Engineer: The binder, a nanobody, covers a surface made of the N-terminal loop, two helical stretches and another short loop of a Bacillaceae nucleotidyltransferase.

The target: MKNNSVQQPNLASSDRNDILAYLKHIIKDELKENACNVYLFGSWARNEEKRTSDIDIAIDSKNILSEKCWVEISERIEESYLPYRVDIINLSNTSEAIKEKVMKEGILWKD

The starting nanobody: QVQLQESGGGLVQPGGSLRLSCAASGRIFNVISMSWFRQAPGKEREFVAVADVKLDYTFYADSVQGRFTVSRDDAKNTVYLQMNSLKPEDTAVYYCAIRIRLGRGSYEDYWGQGTQVTVSS

Modelled complex:
Amino acid sequence: MKNNSVQQPNLASSDRNDILAYLKHIIKDELKENACNVYLFGSWARNEEKRTSDIDIAIDSKNILSEKCWVEISERIEESYLPYRVDIINLSNTSEAIKEKVMKEGILWKD
Amino acid sequence: QVQLQESGGGLVQPGGSLRLSCAASGRIFNVISMSWFRQAPGKEREFVAVADVKLDYTFYADSVQGRFTVSRDDAKNTVYLQMNSLKPEDTAVYYCAIRIRLGRGSYEDYWGQGTQVTVSS
């Protein structure tokens, strides 16, 4: 029973809103002491995501976030049961095309 | 390094309740989460519930939302699953798991042997 029954955990059977709420909680907890805006954008923001779609997150920080901070966010997501790749960008250090996309469709998660 | 022991499974009528327990022993440090999964005959193991330790946050599969509650007793290194309003579709072997941080995004999962829950009239 034991070794044939073991399987990798995942949250794929969960509602999209519950997936996003969990991710939001992870990110807000890591950034709770930082003055920054956090946005969901891309296909998940437009309700057009497919099973293979990355979850796209933009962070716009008034102060430069430390390398430790960026690493901690990534590690927290990797440790979770989230079955999706999460792409996190620094909004102040990205293309104008991406900045416009976030302005057009971004959903504010933290301010 | 970590051993998990589930208990509390059994036979119950539709609409009934059961409470599963999972006690962790061994070197219990840097716990990320404690969780429940289940596997029905002929089906893949599926997620049921998780208690995220750092966030003190609980998360459930849609199929059990509102009926199941996960909780923890940190002093006993034990996670519980309270199952209410049980349906025949909940019949499965229930497994607990603990996720331990190893560092730098690395982790290790430990699984219990499972406990049978059967919902039948």
């Amino acid at each position: 029973m034991k070794n044939n029954s073991v399987q990798q955990p995942n949250l794929a059977s969960s509602d999209r809103n519950d997936i996003l709420a969990y991710l939001k909680h992870i990110i807000k907890d890591e950034l709770k002491e930082n003055a920054c805006n956090v946005y969901l954008f891309g296909s998940w923001a437009r309700n057009e995501e497919k099973r293979t779609s990355d979850i796209d997150i933009a962070i716009d920080s008034k102060n430069i976030l430390s390398e430790k901070c960026w690493v901690e966010i990534s590690e927290r997501i990797e440790e979770s049961y989230l079955p999706y790749r999460v792409d996190i960008i620094n909004l102040s250090n990205t293309s104008e095309a991406i900045k416009e996309k976030v302005m057009k469709e971004g959903i504010l998660w933290k301010d | 390094q970590v051993q998990l022991q589930e208990s509390g499974g059994g036979l119950v009528q539709p609409g009934g309740s059961l409470r599963l327990s999972c006690a962790a022993s061994g070197r219990i440090f840097n716990v990320i989460s404690m969780s429940w999964f289940r596997q029905a005959p002929g089906k893949e193991r599926e997620f049921v519930a998780v208690a995220d330790v750092k966030l003190d946050y609980t998360f459930y599969a849609d199929s059990v939302q509102g009926r199941f509650t996960v909780s923890r007793d940190d002093a006993k290194n034990t996670v519980y699953l309270q199952m209410n309003s049980l349906k025949p579709e909940d019949t499965a072997v229930y497994y607990c798991a603990i996720r331990i941080r190893l560092g730098r995004g690395s982790y290790e999962d430990y699984w219990g042997q499972g406990t049978q829950v059967t919902v039948s009239s």

Analyst: Structures and outcomes here are all computed, and none reflects a measured affinity. Nanobody numbering is sequential along the chain. Each trial edits the parent sequence, the best design so far, and is compared with it.

Engineer: Binder Tyr107, in CDR3, rests on target Glu79. What does Tyr107Trp do to predicted binding?

Analyst: Nothing. The larger ring also reaches target Lys2 and Glu78, but contacts fade elsewhere, perhaps cancelling any gain.

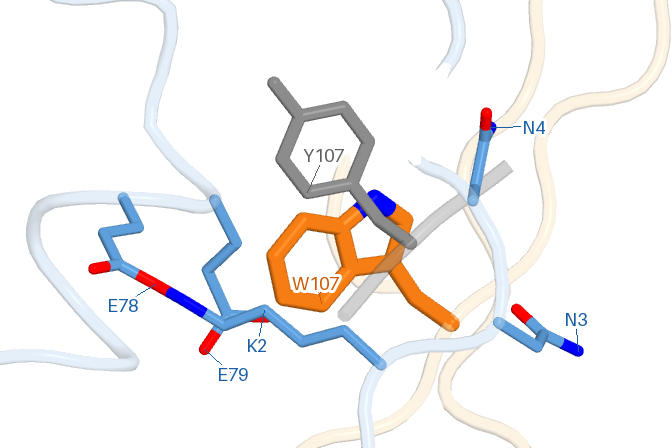
Tyr107Trp near target Lys2, Glu78 and Glu79, with the old side chain gray, the new one orange and target residues blue. These views use one predicted model apiece and draw its polar contacts as dashes; the discussion ignores those that don't recur across predictions.

Engineer: CDR3's Arg99 hydrogen-bonds to the target backbone at Glu79 and Ser80 and lies against Tyr81. Does Arg99Met tend to improve or spoil binding?

Analyst: It is predicted to spoil it. Methionine touches Glu79 and Tyr81 but cannot donate those hydrogen bonds, which probably explains the drop.

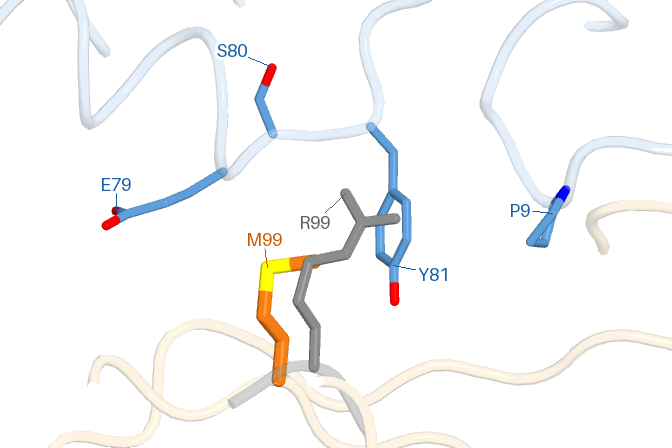
Arg99Met with target Glu79, Ser80 and Tyr81.

Engineer: Arg101, in the same loop, forms a salt bridge with target Glu79, close to the like-charged Arg76. Would Arg101Tyr mature affinity?

Analyst: No, predicted affinity erodes sharply. No reliable pose emerges, so the cause could be either the lost charge or the bulky ring.

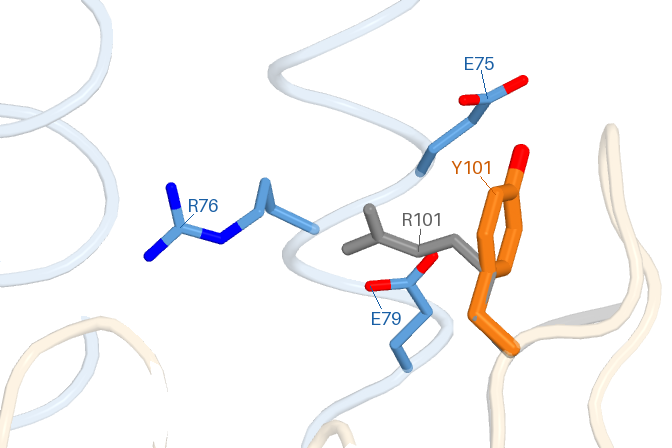
Arg101Tyr overlaid on the parent pose, near target Glu75, Arg76 and Glu79.

Engineer: Phe59, in CDR2, sits against target Leu11, Ser14, Asp18, Ile19 and Tyr22. How does Phe59Arg affect recognition?

Analyst: Predicted recognition suffers badly, and the binder's placement becomes uncertain. A charged side chain probably suits this partly hydrophobic patch poorly.

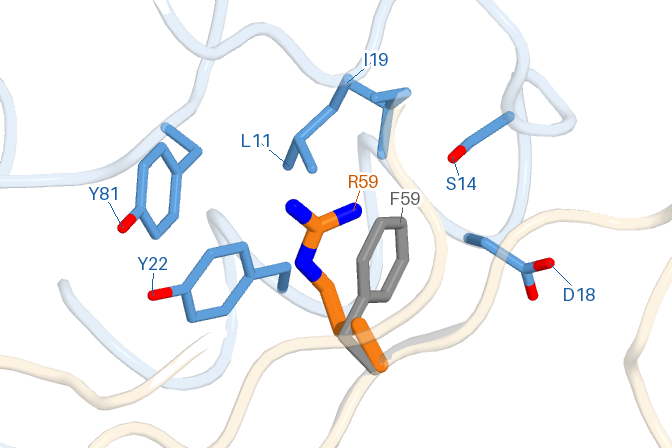
Phe59Arg overlaid on the parent pose, near target Leu11, Ile19 and Tyr22.

Engineer: Arg101Gly removes the side chain that pairs with target Glu79. Claim: it binds better than the parent sequence. Agree or disagree?

Analyst: Disagree; it is predicted to be about equal. Glycine makes no lasting contact, so the salt bridge looks dispensable, and tyrosine's problem was more likely its ring.

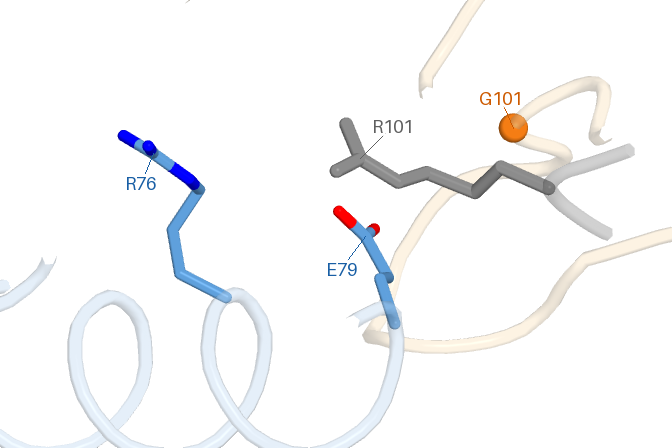
Arg101Gly with target Arg76 and Glu79.

Engineer: CDR2's Asp52 touches and hydrogen-bonds to target Tyr22. What is the consequence of Asp52Tyr, in brief?

Analyst: A steep predicted decline, with no dependable pose. The ring may crowd the site, or the negative charge may be missed.

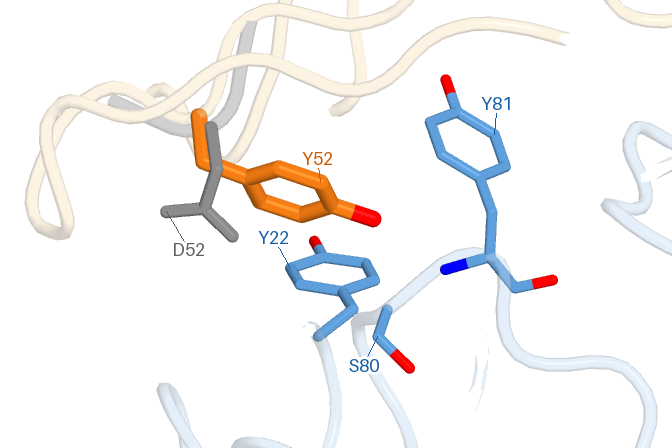
Asp52Tyr overlaid on the parent pose, near target Tyr22, Ser80 and Tyr81.

Engineer: Ser33, in CDR1, only grazes target Tyr81. Does Ser33Gln help or harm binding?

Analyst: It seems to do neither in the prediction. Glutamine meets Tyr81 and hydrogen-bonds to Tyr22, but binder Asp62 loses its hold on target Ser14 and Asp15, possibly offsetting that.

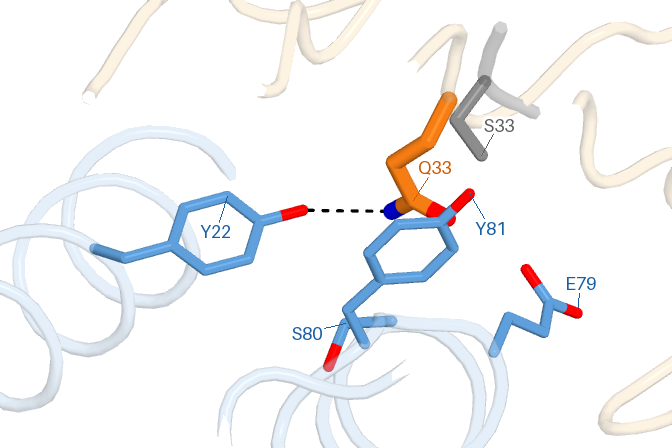
Ser33Gln with target Tyr22 and Tyr81.

Engineer: CDR3's Asp109 has no consistent contact with the target. Is Asp109Ala an affinity-maturing edit?

Analyst: No, expected affinity falls heavily and the pose is unresolved. Contacts don't explain this; the aspartate may support the shape of CDR3.

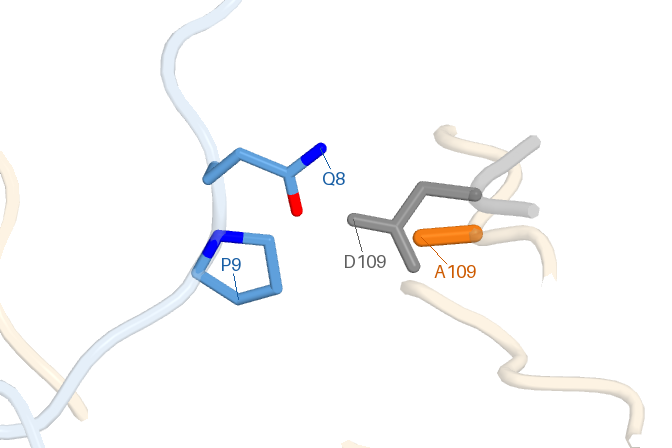
Asp109Ala near target Gln8 and Pro9.

Engineer: Back to binder Arg99, which bonds to the target backbone beside Tyr81. What does Arg99Trp do to recognition?

Analyst: Modelled recognition suffers greatly, leaving no trustworthy pose. Like methionine, tryptophan probably cannot reproduce arginine's hydrogen bonds, and it adds rigid bulk.

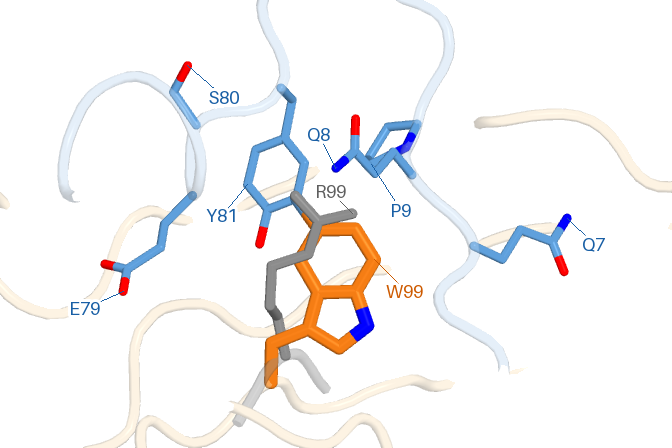
Arg99Trp near target Pro9, Glu79, Ser80 and Tyr81.

Engineer: Asp52Asn edits the binder's hydrogen-bond partner for target Tyr22. Claim: this variant binds better. Do you agree?

Analyst: No; it is predicted to bind far worse, without a settled pose. Asparagine is nearly aspartate's size, which points to charge as the important feature.

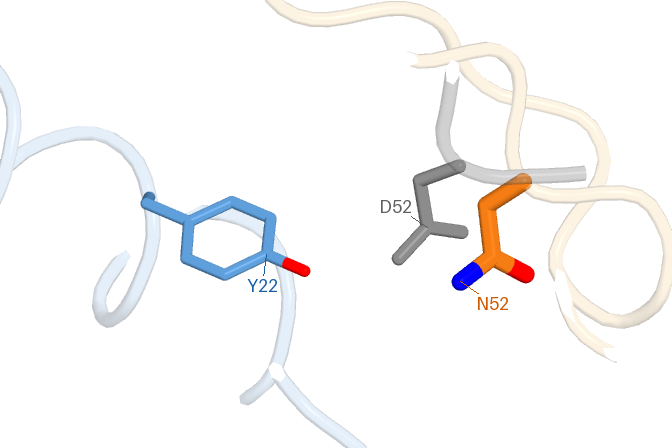
Asp52Asn beside target Tyr22.

Engineer: Binder Ser33 still scarcely reaches target Tyr81. Give me a word for the predicted effect of Ser33Leu.

Analyst: Improvement. Leucine nestles against Ser80 and Tyr81, and framework Phe47 now meets Tyr81 too. Hydrophobic cover seems to suit that ring better than polar glutamine does. This variant becomes the parent sequence.

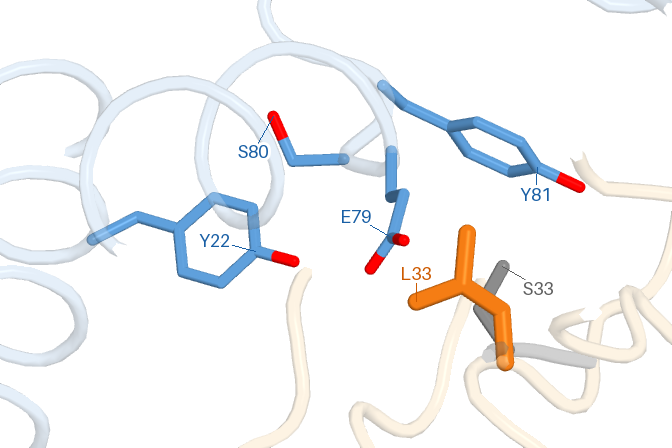
Ser33Leu with target Ser80 and Tyr81.

Engineer: With Leu33 in place, binder Asp52 still bonds to target Tyr22. Does Asp52Glu tend to improve or spoil binding?

Analyst: It is predicted to improve it. Glutamate trades Tyr22 for a salt bridge with target Arg76, the pose shifts, and framework Glu44 gains a hydrogen bond to target Ser13. Keeping the charge while extending its reach probably helps. The edit joins the parent sequence.

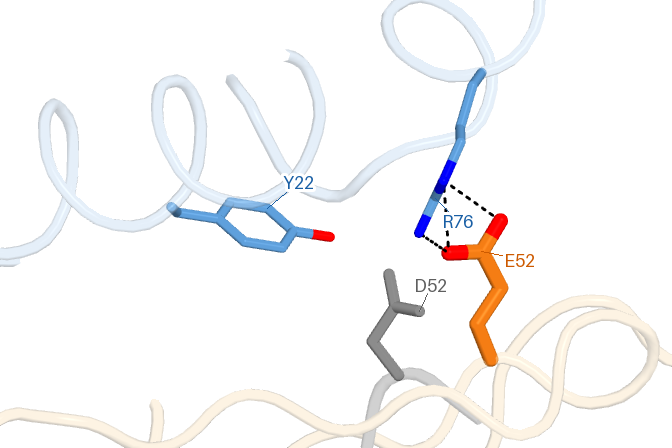
Asp52Glu with target Tyr22 and Arg76.

Engineer: Binder Asp109 now lies against target Pro9. Would Asp109Glu count as maturing affinity?

Analyst: No, it severely erodes computed affinity. Glutamate only brushes Gln8 and Tyr81, the binder moves, and the Glu44 bond to target Ser13 disappears. Given the alanine result, this position seems to need both aspartate's charge and its short length.

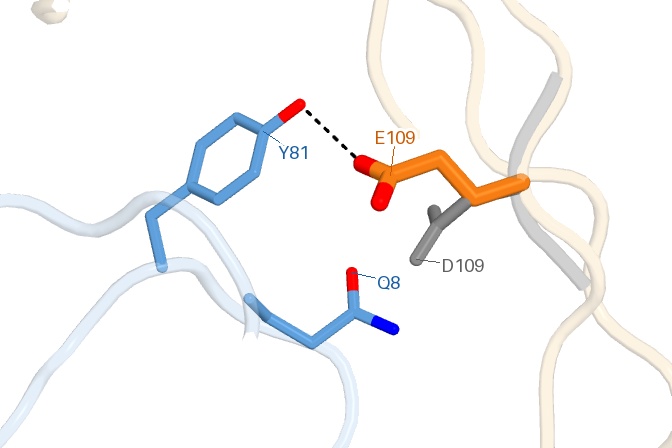
Asp109Glu near target Gln8 and Tyr81, with the old binder overlaid on the new pose.

Engineer: Binder Phe59 now covers target Ala21, Tyr22 and His25. How does recognition respond to Phe59Ser?

Analyst: It suffers greatly in the prediction. Serine keeps no stable contact and the pose changes. Together with the arginine variant, this suggests the helix face needs a large hydrophobic group.

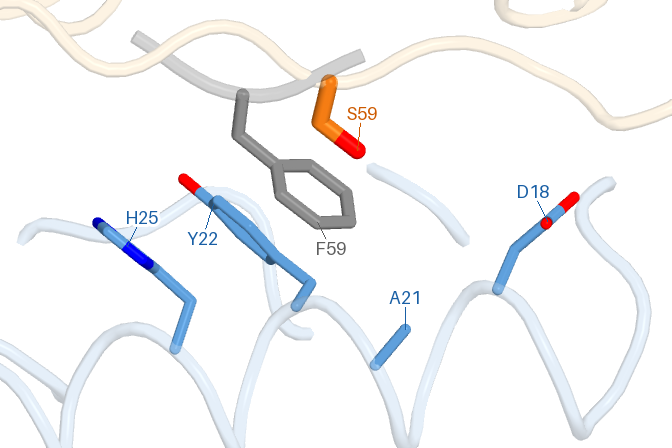
Phe59Ser with target Ala21, Tyr22 and His25.

Engineer: Tyr57, in CDR2, contacts target His25 and Asp29. Claim: Tyr57Phe beats the parent sequence. Agree or disagree?

Analyst: Agree, it is predicted to bind better. Phenylalanine keeps both contacts and adds Tyr22 and Ile26. Without its hydroxyl, the ring can probably settle further onto this hydrophobic part of the helix. The edit is carried forward.

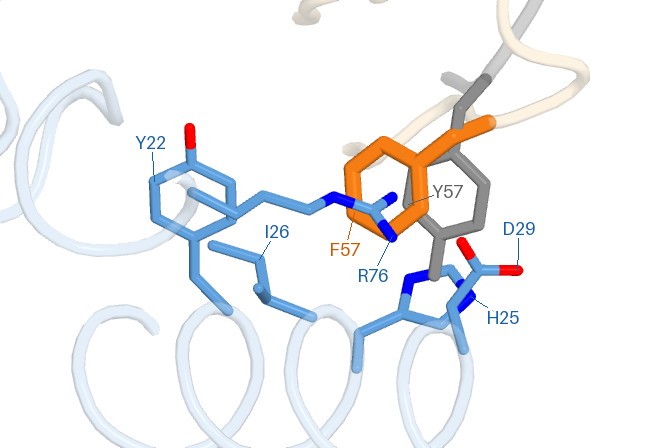
Tyr57Phe with target Tyr22, His25, Ile26 and Asp29.

Engineer: Binder Arg101 still pairs with target Glu79. What change in binding is expected from Arg101Lys?

Analyst: None. Lysine preserves the salt bridge, at a position that already tolerated glycine. Arginine stays.

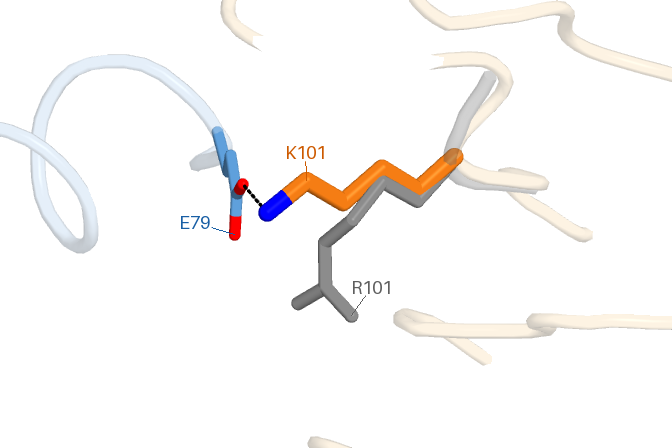
Arg101Lys beside target Glu79.

Engineer: CDR3's Gly105 makes only glancing contact with target Glu78. Does Gly105Ser improve or spoil binding?

Analyst: Neither, by the prediction. Serine adds a hydrogen bond to Glu78, but such a bond may gain little over one to water. Glycine stays.

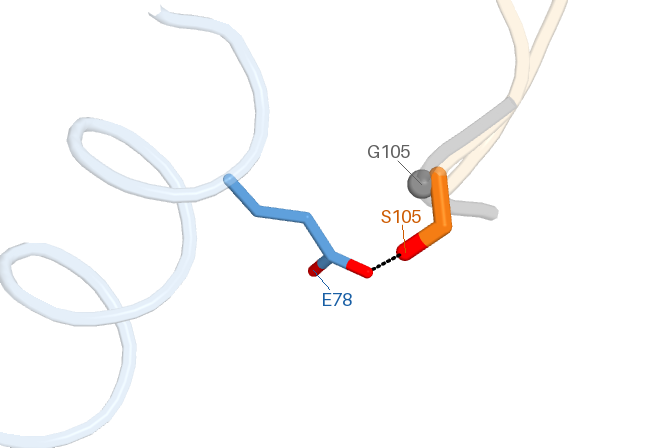
Gly105Ser beside target Glu78.

Engineer: CDR1's Ser35 touches target Tyr81 and hydrogen-bonds to it. Would Ser35Phe mature affinity?

Analyst: No, predicted affinity drops a long way. The pose shifts, the new ring meets target Val6 instead, and framework Phe37 loses target Pro9, Asn10 and Tyr81. There is probably no room for a ring beside Tyr81.

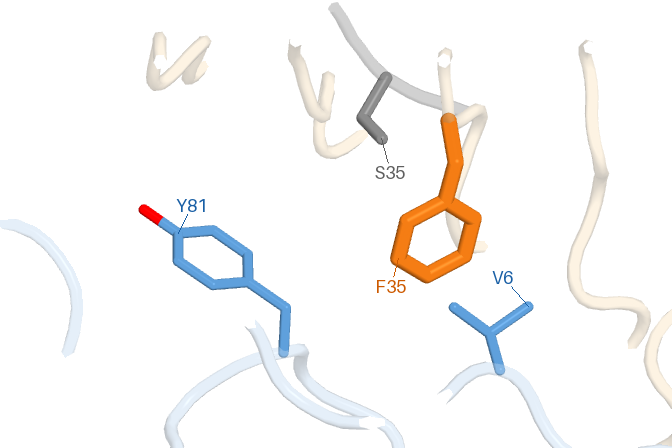
Ser35Phe with target Val6 and Tyr81.

Engineer: Which design is best overall?

Analyst: The one carrying Ser33Leu/Asp52Glu/Tyr57Phe, predicted to bind far better than the start, with a confidently modelled interface.

Its sequence: QVQLQESGGGLVQPGGSLRLSCAASGRIFNVILMSWFRQAPGKEREFVAVAEVKLDFTFYADSVQGRFTVSRDDAKNTVYLQMNSLKPEDTAVYYCAIRIRLGRGSYEDYWGQGTQVTVSS

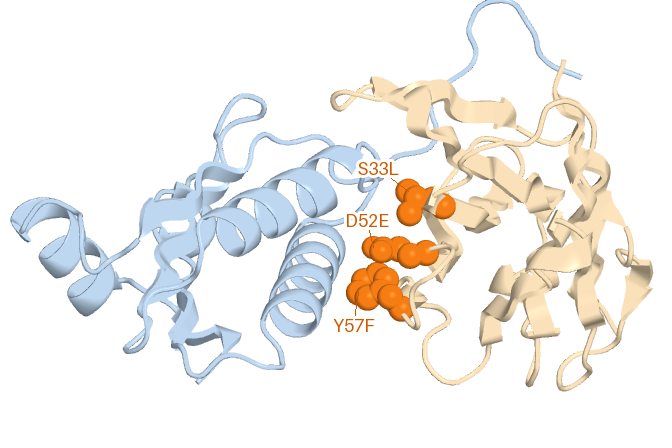
The final complex, with the target pale blue, the binder pale orange and the side chains from Ser33Leu/Asp52Glu/Tyr57Phe as orange spheres.

Engineer: What does this target want from a binder?

Analyst: The predictions favor enclosing target Tyr81 with the binder's hydrophobic Leu33, Phe37, Phe47 and Val50, plus a small hydrogen-bonding Ser35 and an Arg99 that also bonds to the nearby target backbone. On the helix around target Tyr22 and His25, they favor phenylalanines at binder positions 57 and 59. Position 52 needs a negative charge, preferably a glutamate reaching target Arg76, and position 109 an aspartate beside target Pro9.

They argue against large rings at binder positions 35, 52, 99 and 101, a neutral residue at 52, and a charged or tiny one at 59. Extra contacts from positions 105 and 107 around target Glu78 bring no predicted gain.